Student: The target is an HTH marR-type domain-containing protein from Chitinophagaceae.

Target sequence: MVDISTKFTFAGNFNFHIVKNIKENFLEGLEHSFFGQLRKVLVASHRISSKLIAETKLPLQVDQLPVFMAIYIHDQISQQEIANNICRDKASVKRTISHLEKNGLVKIQPHPTDKRANLISLTEEGNKAVLLINDVIEEVNKTIKEAAATDVDLLTNALKSLGEKLASLPGLDDIHCQHIQNS

Starting minibinder: MTIEEIAKKLVDETEKTGRENGLSPKSIELLARVARRVVERAPSEEERDKRIKLVESLLEDYIEMERAQ

Computed backbone of the complex, before any changes:
């Protein structure tokens, strides 16, 4: 295709109009696309969660919650098991665990049979933190439910169905490792 | 006592103690909401009593943070 950006000065105004239309078409496509709307909801949910976490004064960030909650749910869990459960790389999980340990929320113990592995569990301070985090989760869910009103169950079921269908597509088996990341 | 009465008692104690010790209205509101939830949503009496003690410890932590200012 001929490069339209190299046209004459009169065509320069024409080329600017064409470039502007491409940008407008892209933005309009995002506005009407399922992915665009999904991303807007996720960004808003993340901002709500971040505000509520800050209000608890806990020494953790919203992006650390999947690791923290995996430790709460499974107890005595290894770094590799956490990484698998929340679909994150082991190095990122290790950094989060180190931060949680430094702040007294988790404790690390040697694995009884694997000298290179550690098991992670909550401390008493971690168990107190769970109560505050559960409140945040409930308030975020309440906010989303009130905004969605009668649509919340329909939306939840549609997203669940879509996620299952995507995980079953040929060549996408890796995405089936998704677990609860924000509960 | 009923679950409702236990929850109200813990909430009232949390709010009163928080106000007496100078906690911000936001911190009091948060801790009161947590207090109600632990009573109403605990799966057993044993777990409820454990969580009530954690709420009391959280309240002490918030008061200590306020005094450190």
């Amino acid at each position: 295709m001929v490069d339209i950006s190299t046209k004459f000065t009169f065509a320069g105004n024409f080329n600017f109009h064409i470039v502007k239309n491409i940008k407008e078409n892209f933005l309009e496509g995002l506005e009407h696309s399922f992915f665009g709307q999904l991303r807007k909801v996720l960004v808003a949910s993340h901002r709500i969660s971040s505000k509520l976490i800050a209000e608890t004064k806990l020494p953790l960030q919203v992006d650390q919650l999947p690791v923290f909650m995996a430790i709460y749910i499974h107890d005595q869990i290894s770094q590799q098991e956490i990484a698998n459960n929340i679909c994150r790389d082991k190095a990122s999980v290790k950094r989060t665990i180190s931060h949680l340990e430094k702040n007294g929320l988790v404790k690390i113990q040697p694995h009884p049979t694997d000298k290179r592995a550690n098991l992670i569990s909550l401390t008493e301070e971690g168990n107190k933190a769970v109560l505050l985090i559960n409140d945040v989760i409930e308030e975020v869910n309440k906010t989303i439910k009130e905004a969605a009103a009668t649509d919340v169950d329909l939306l939840t079921n549609a997203l669940k169905s879509l996620g299952e269908k995507l995980a079953s597509l040929p060549g996408l088996d890796d995405i089936h490792c998704q677990h609860i990341q924000n509960s | 006592m009923t679950i409702e009465e236990i929850a109200k008692k813990l909430v009232d104690e949390t709010e009163k103690t928080g106000r007496e010790n100078g906690l911000s209205p936001k911190s009091i509101e948060l801790l009161a909401r947590v207090a109600r939830r632990v009573v109403e949503r605990a799966p057993s009496e044993e777990e409820r009593d454990k969580r009530i003690k954690l709420v009391e410890s959280l309240l002490e932590d918030y008061i200590e943070m306020e005094r450190a200012q």

Tutor: All structures and binding outcomes here are computed predictions, and none is an experimental measurement.

Student: For the opening round, tell me what L30A+V34A in the binder does to affinity.

Tutor: It lowers predicted affinity sharply. On the binder's second helix, L30 rests against target T56 and L132, and V34 against target D135. The alanines only graze the target. Binder Y62 picks up L132, but that apparently cannot make up for the lost bulk. The starting design remains the template.

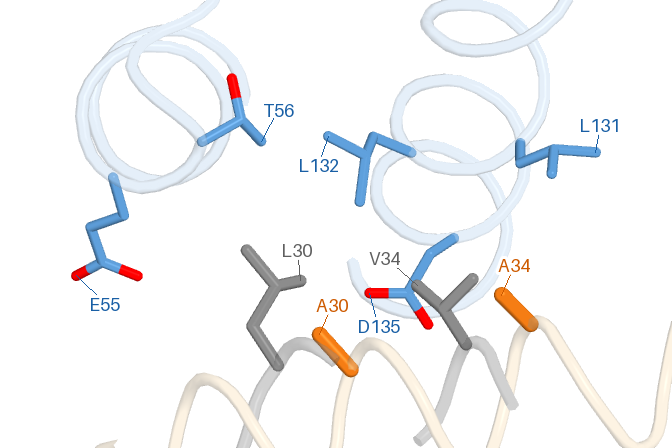
L30A+V34A near target T56, L131, L132 and D135, with old side chains gray, new ones orange and target residues blue. Dashes in these pictures mark polar contacts in a single prediction; only those that persist from model to model count as bonds in the text.

Student: Does the V38W+S57W variant lose affinity?

Tutor: Yes, the predicted loss is large. Binder V38, in the second helix, contacts target L131, while binder S57, in the third, hydrogen-bonds to target K128. With both tryptophans, no reliable bound arrangement emerges. Crowding is plausible, though either replacement could be responsible.

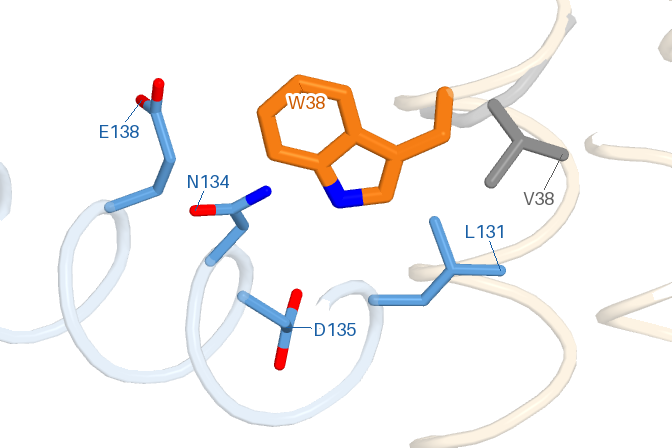
V38W beside target L131, N134, D135 and E138.

Student: Briefly, what is the expected effect of R33L?

Tutor: It is expected to diminish binding greatly. R33, on the binder's second helix, forms salt bridges with target D135 and E139. Leucine cannot pair with these acids, which probably explains why the variant has no convincing pose.

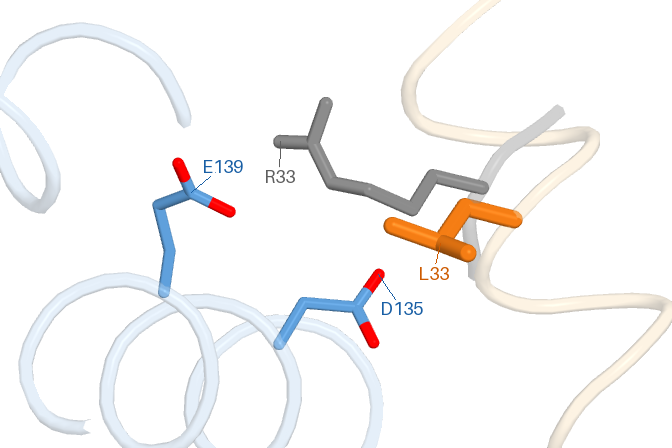
R33L with target D135 and E139.

Student: Is binding preserved, improved or reduced following V55L+L58K?

Tutor: Much reduced, in the prediction. In the binder's third helix, V55 only brushes target L131, but L58 nestles against target K128, L131 and L132. The variant cannot be placed with confidence. A lysine among leucines and beside another lysine is the likelier culprit, although the two replacements are not separated.

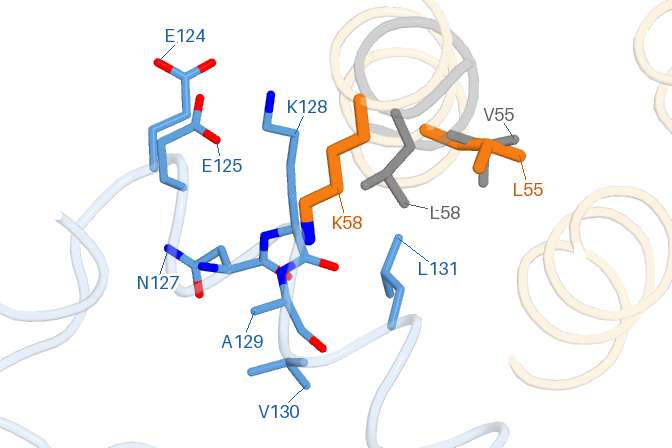
V55L+L58K laid onto the template's pose, near target N127, K128 and L131.

Student: Is R37K+V38I an improvement or a regression over the template?

Tutor: A predicted regression. In the second helix, binder R37 forms salt bridges with target D135 and E139; K37 keeps those and adds E138. Next door, I38 hardly reaches target L131, which valine packs against, and binder L54 loses target N127. Weaker packing may outweigh the new charge pairing, but this pair alone cannot establish that.

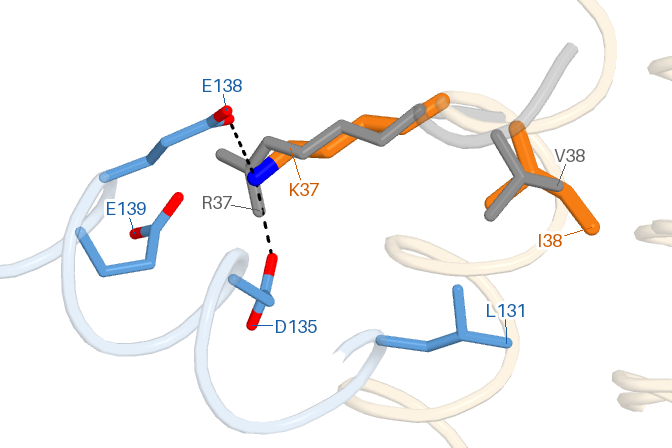
R37K+V38I with target L131, D135, E138 and E139.

Student: Tell me what R33W+R37K does to affinity.

Tutor: It lowers computed affinity severely, leaving no dependable pose. Both binder arginines pair with target D135 and E139 in the template. Lysine retains a positive charge, whereas tryptophan does not, so the result echoes R33L and suggests that position 33 needs its charge.

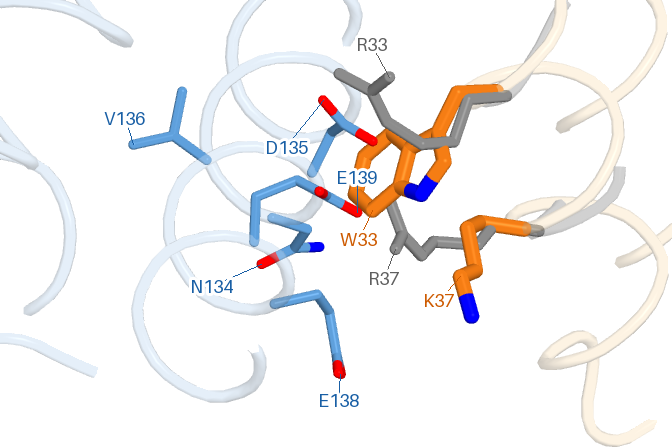
R33W+R37K laid onto the template's pose, near target D135, E138 and E139.

Student: Does L58D lose affinity?

Tutor: Yes, heavily, according to the model, and the bound position becomes uncertain. Aspartate might seem a partner for target K128, but binder L58 also covers target L131 and L132. Burying a charge against those leucines is probably costly, which would fit the earlier lysine too.

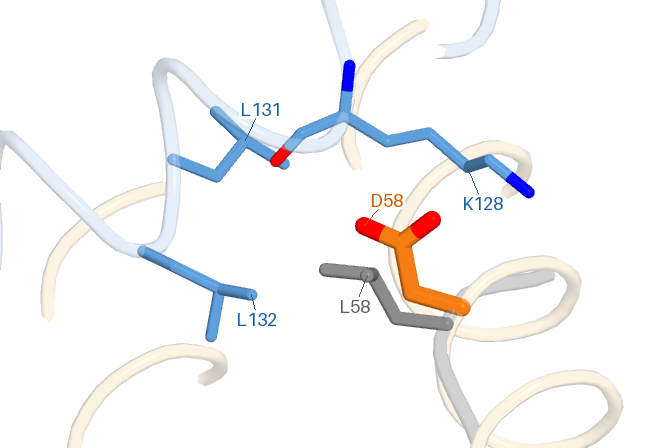
L58D laid onto the template's pose, with target K128, L131 and L132.

Student: What is the expected effect of R37K alone?

Tutor: It is expected to enhance binding. Binder K37 forms salt bridges with target D135, E138 and E139, and keeps the arginine's packing against E138. Binder R33 also settles against target D135, and binder Y62 against target K57. Lysine seems to fit this acidic cluster better, which points to V38I and R33W as the liabilities in the earlier pairs. R37K joins the template.

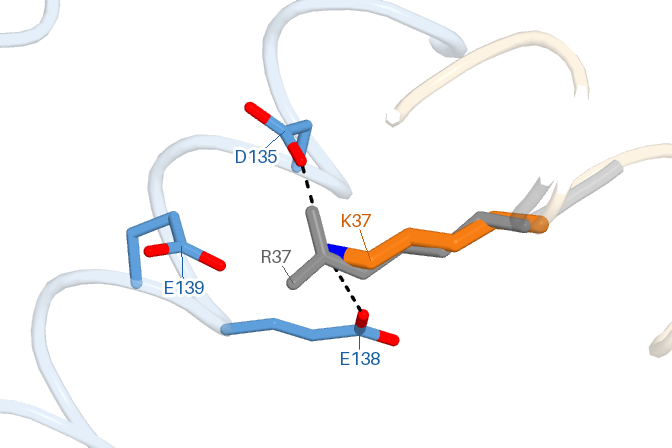
R37K among target D135, E138 and E139.

Student: Is binding preserved, improved or reduced following V34K?

Tutor: Greatly reduced, by prediction, with no credible pose. In the template, binder V34 lies against target L131 and D135. Although the aspartate offers a charge partner, the spot probably suits a compact nonpolar group better than a long, charged one.

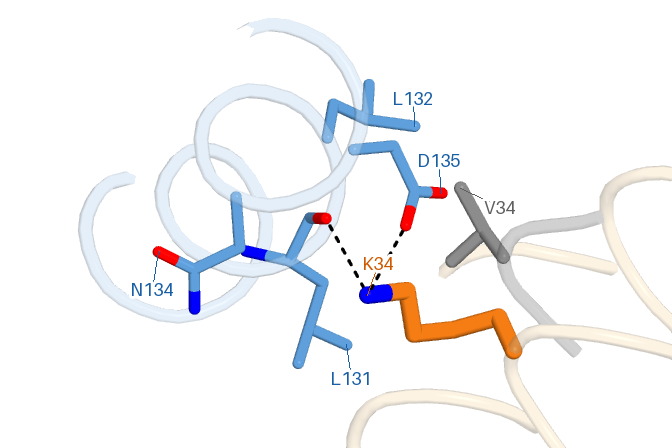
V34K near target L131, L132, N134 and D135.

Student: Is K26R+Y62I an improvement or a regression?

Tutor: A large regression in modelled binding. In the binder's second helix, R26 keeps the salt bridge that lysine makes to target E55. In the third, Y62 hydrogen-bonds to the backbone of target T56 and leans on K57, whereas I62 holds no stable contact. Binder K37 also stops packing on target E138. Losing the tyrosine is the likelier cause, though it is not tested alone.

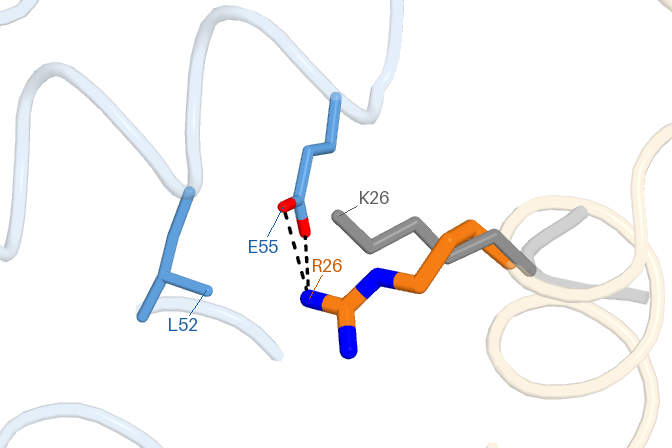
K26R with target L52 and E55.

Student: Tell me what L54F does to affinity.

Tutor: It lowers predicted affinity substantially. L54, in the binder's third helix, contacts target N127, K128 and L131. Phenylalanine keeps these and reaches target E124, but binder K37 loses its packing on target E138 and its salt bridge to E139. The ring may shift the binder enough to disturb the other helix.

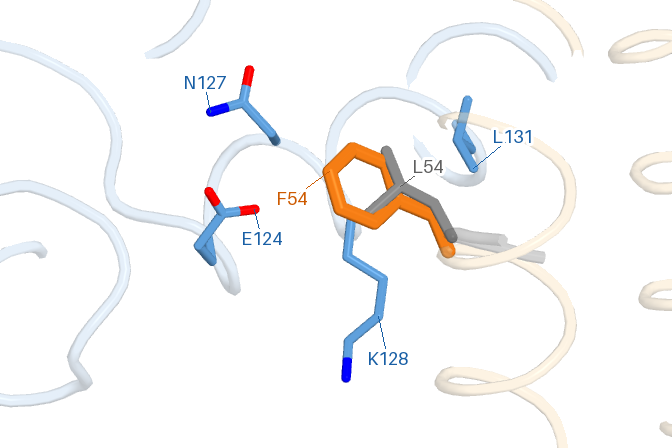
L54F with target E124, N127, K128 and L131.

Student: Does L30I+M65R lose affinity?

Tutor: No, it gains predicted affinity. Binder I30 rests on target E55 instead of T56 and L132, and R65, in the third helix, lies against target K57 as methionine does. Binder K37 loses its bridge to target E139, and binder Y62 its contact with K57. These contacts do not explain the gain, and neither replacement can take the credit alone. Both enter the template.

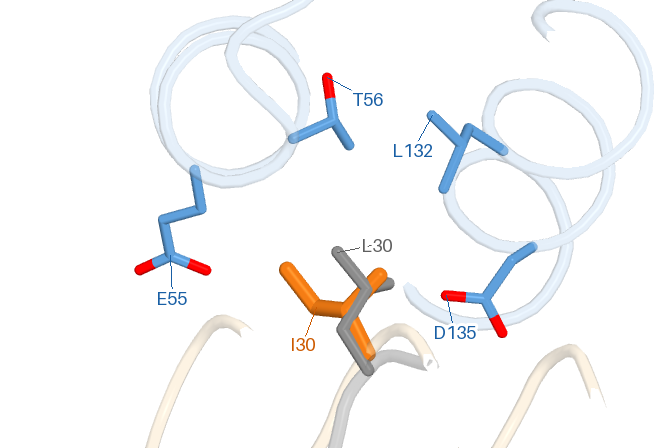
L30I near target E55, T56, L132 and D135.

Student: In short, what is the expected effect of L58T?

Tutor: It is expected to diminish binding. Binder L58 packs against target K128, L131 and L132, while threonine merely skims K128 and L132. Being smaller and more polar, it probably leaves this hydrophobic patch poorly covered.

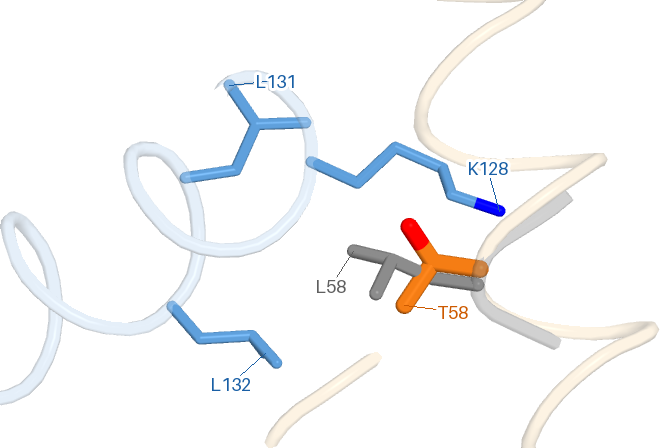
L58T with target K128, L131 and L132.

Student: Is binding preserved, improved or reduced following L54Q?

Tutor: Roughly preserved, in the prediction. Binder Q54 contacts target K128 and L131 just as leucine does, although binder K37 stops packing on target E138. The position apparently tolerates a polar side chain of similar size. With no clear gain, the template keeps L54.

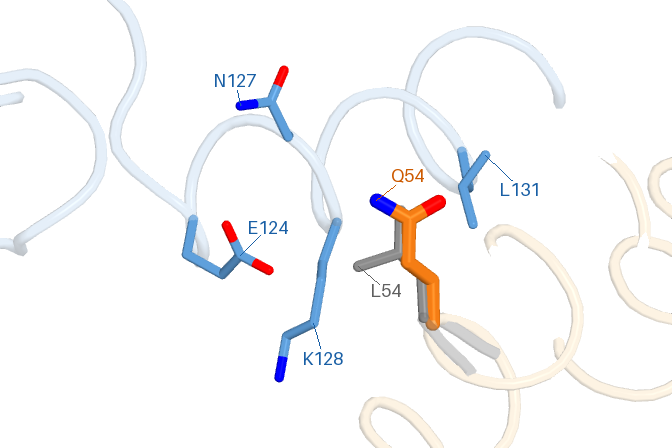
L54Q beside target E124, N127, K128 and L131.

Student: Is L54Y an improvement or a regression?

Tutor: A predicted regression. Binder Y54 retains target K128 and L131, adds N127 and hydrogen-bonds to E124. Binder K37 again loses its packing on target E138, but that also happens with glutamine, so it is not a sufficient explanation. Taken with phenylalanine, this suggests that aromatic rings fit poorly here despite their extra contacts.

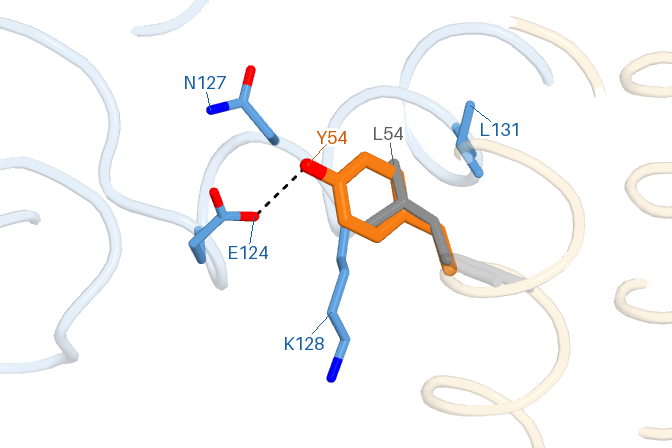
L54Y beside target E124, N127, K128 and L131.

Student: Tell me what V38L+R41F does to affinity.

Tutor: It lowers modelled affinity drastically, and no trustworthy pose remains. Binder V38 sits against target L131, and R41, further along the second helix, forms a salt bridge with target E138. The pair enlarges the former and removes the latter's charge, and either change could do the damage.

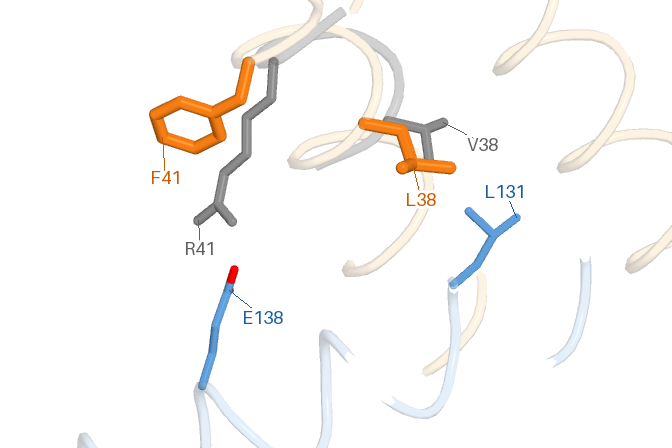
V38L+R41F with target L131 and E138.

Student: Does E66F lose affinity?

Tutor: Yes, the computed loss is large, with no well-defined pose. E66, in the binder's third helix, makes only glancing contact with target K57, so contacts explain little. The glutamate might supply useful charge near that lysine or help the binder's own helix, but both ideas are speculative.

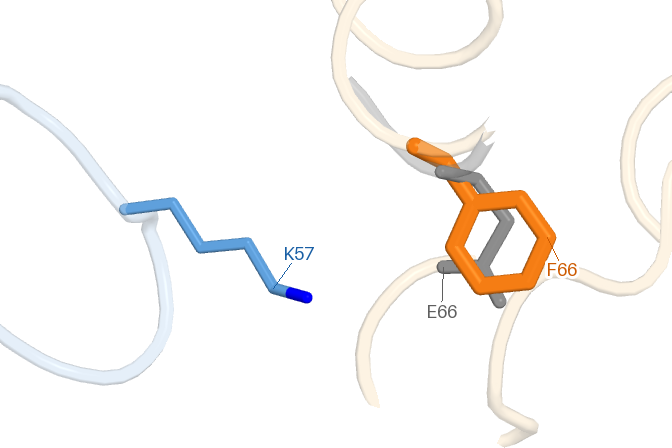
E66F laid onto the template's pose, near target K57.

Student: What is the expected effect of K26Y+D61E?

Tutor: It is expected to diminish binding considerably. Binder Y26 keeps lysine's packing on target E55 and adds a hydrogen bond. In the third helix, binder E61, like aspartate, pairs with target K128 while sitting near the like-charged E125. Elsewhere, binder I30 loses target E55, and binder R33 its packing on target D135. The larger side chains may unsettle the fit, but their effects cannot be separated.

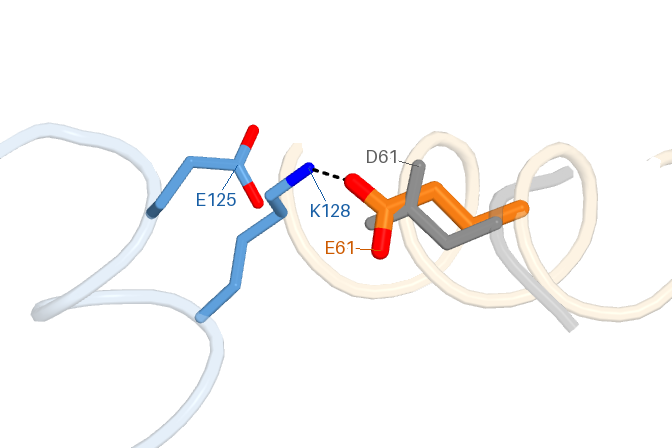
D61E with target E125 and K128.

Student: Which design comes out best overall?

Tutor: The template carrying L30I+R37K+M65R. It is predicted to bind far better than the starting design, with a confidently modelled interface.

Final minibinder: MTIEEIAKKLVDETEKTGRENGLSPKSIEILARVARKVVERAPSEEERDKRIKLVESLLEDYIERERAQ

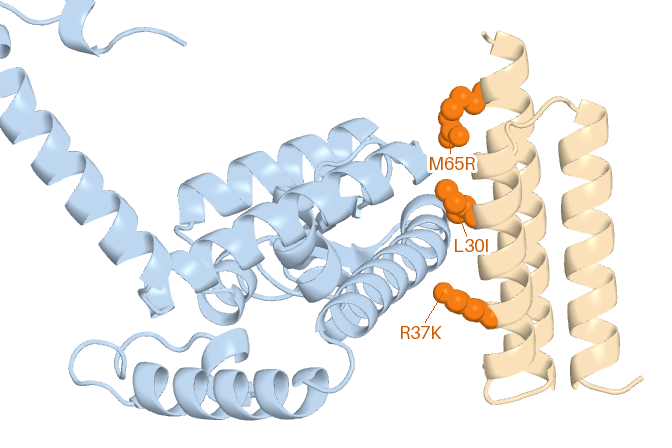
The whole final complex, with the target pale blue, the binder pale orange and side chains that differ from the start as orange spheres.

Student: So what does this target want from a binder?

Tutor: The predictions favor positive charges facing target D135, E138 and E139: arginine at binder position 33, lysine rather than arginine at 37, and the retained arginine at 41. Around target L131 and L132, they favor aliphatic side chains of the right size, with valine at binder positions 34 and 38 and leucine at 58. Binder position 54 accepts leucine or glutamine.

The best design also holds target K128 with binder S57 and D61, and meets target E55, T56 and K57 with binder K26, I30, Y62 and R65. The evidence for those binder residues comes from paired replacements, so their individual contributions are less certain.

The predictions argue against charge at binder position 34, charged or small polar residues at 58, uncharged replacements at 33, and aromatic rings at 54 or 66. Every variant that enlarges binder V38 also fares worse, though always alongside another replacement. For this target, fit and matching charge appear to matter more than extra contacts.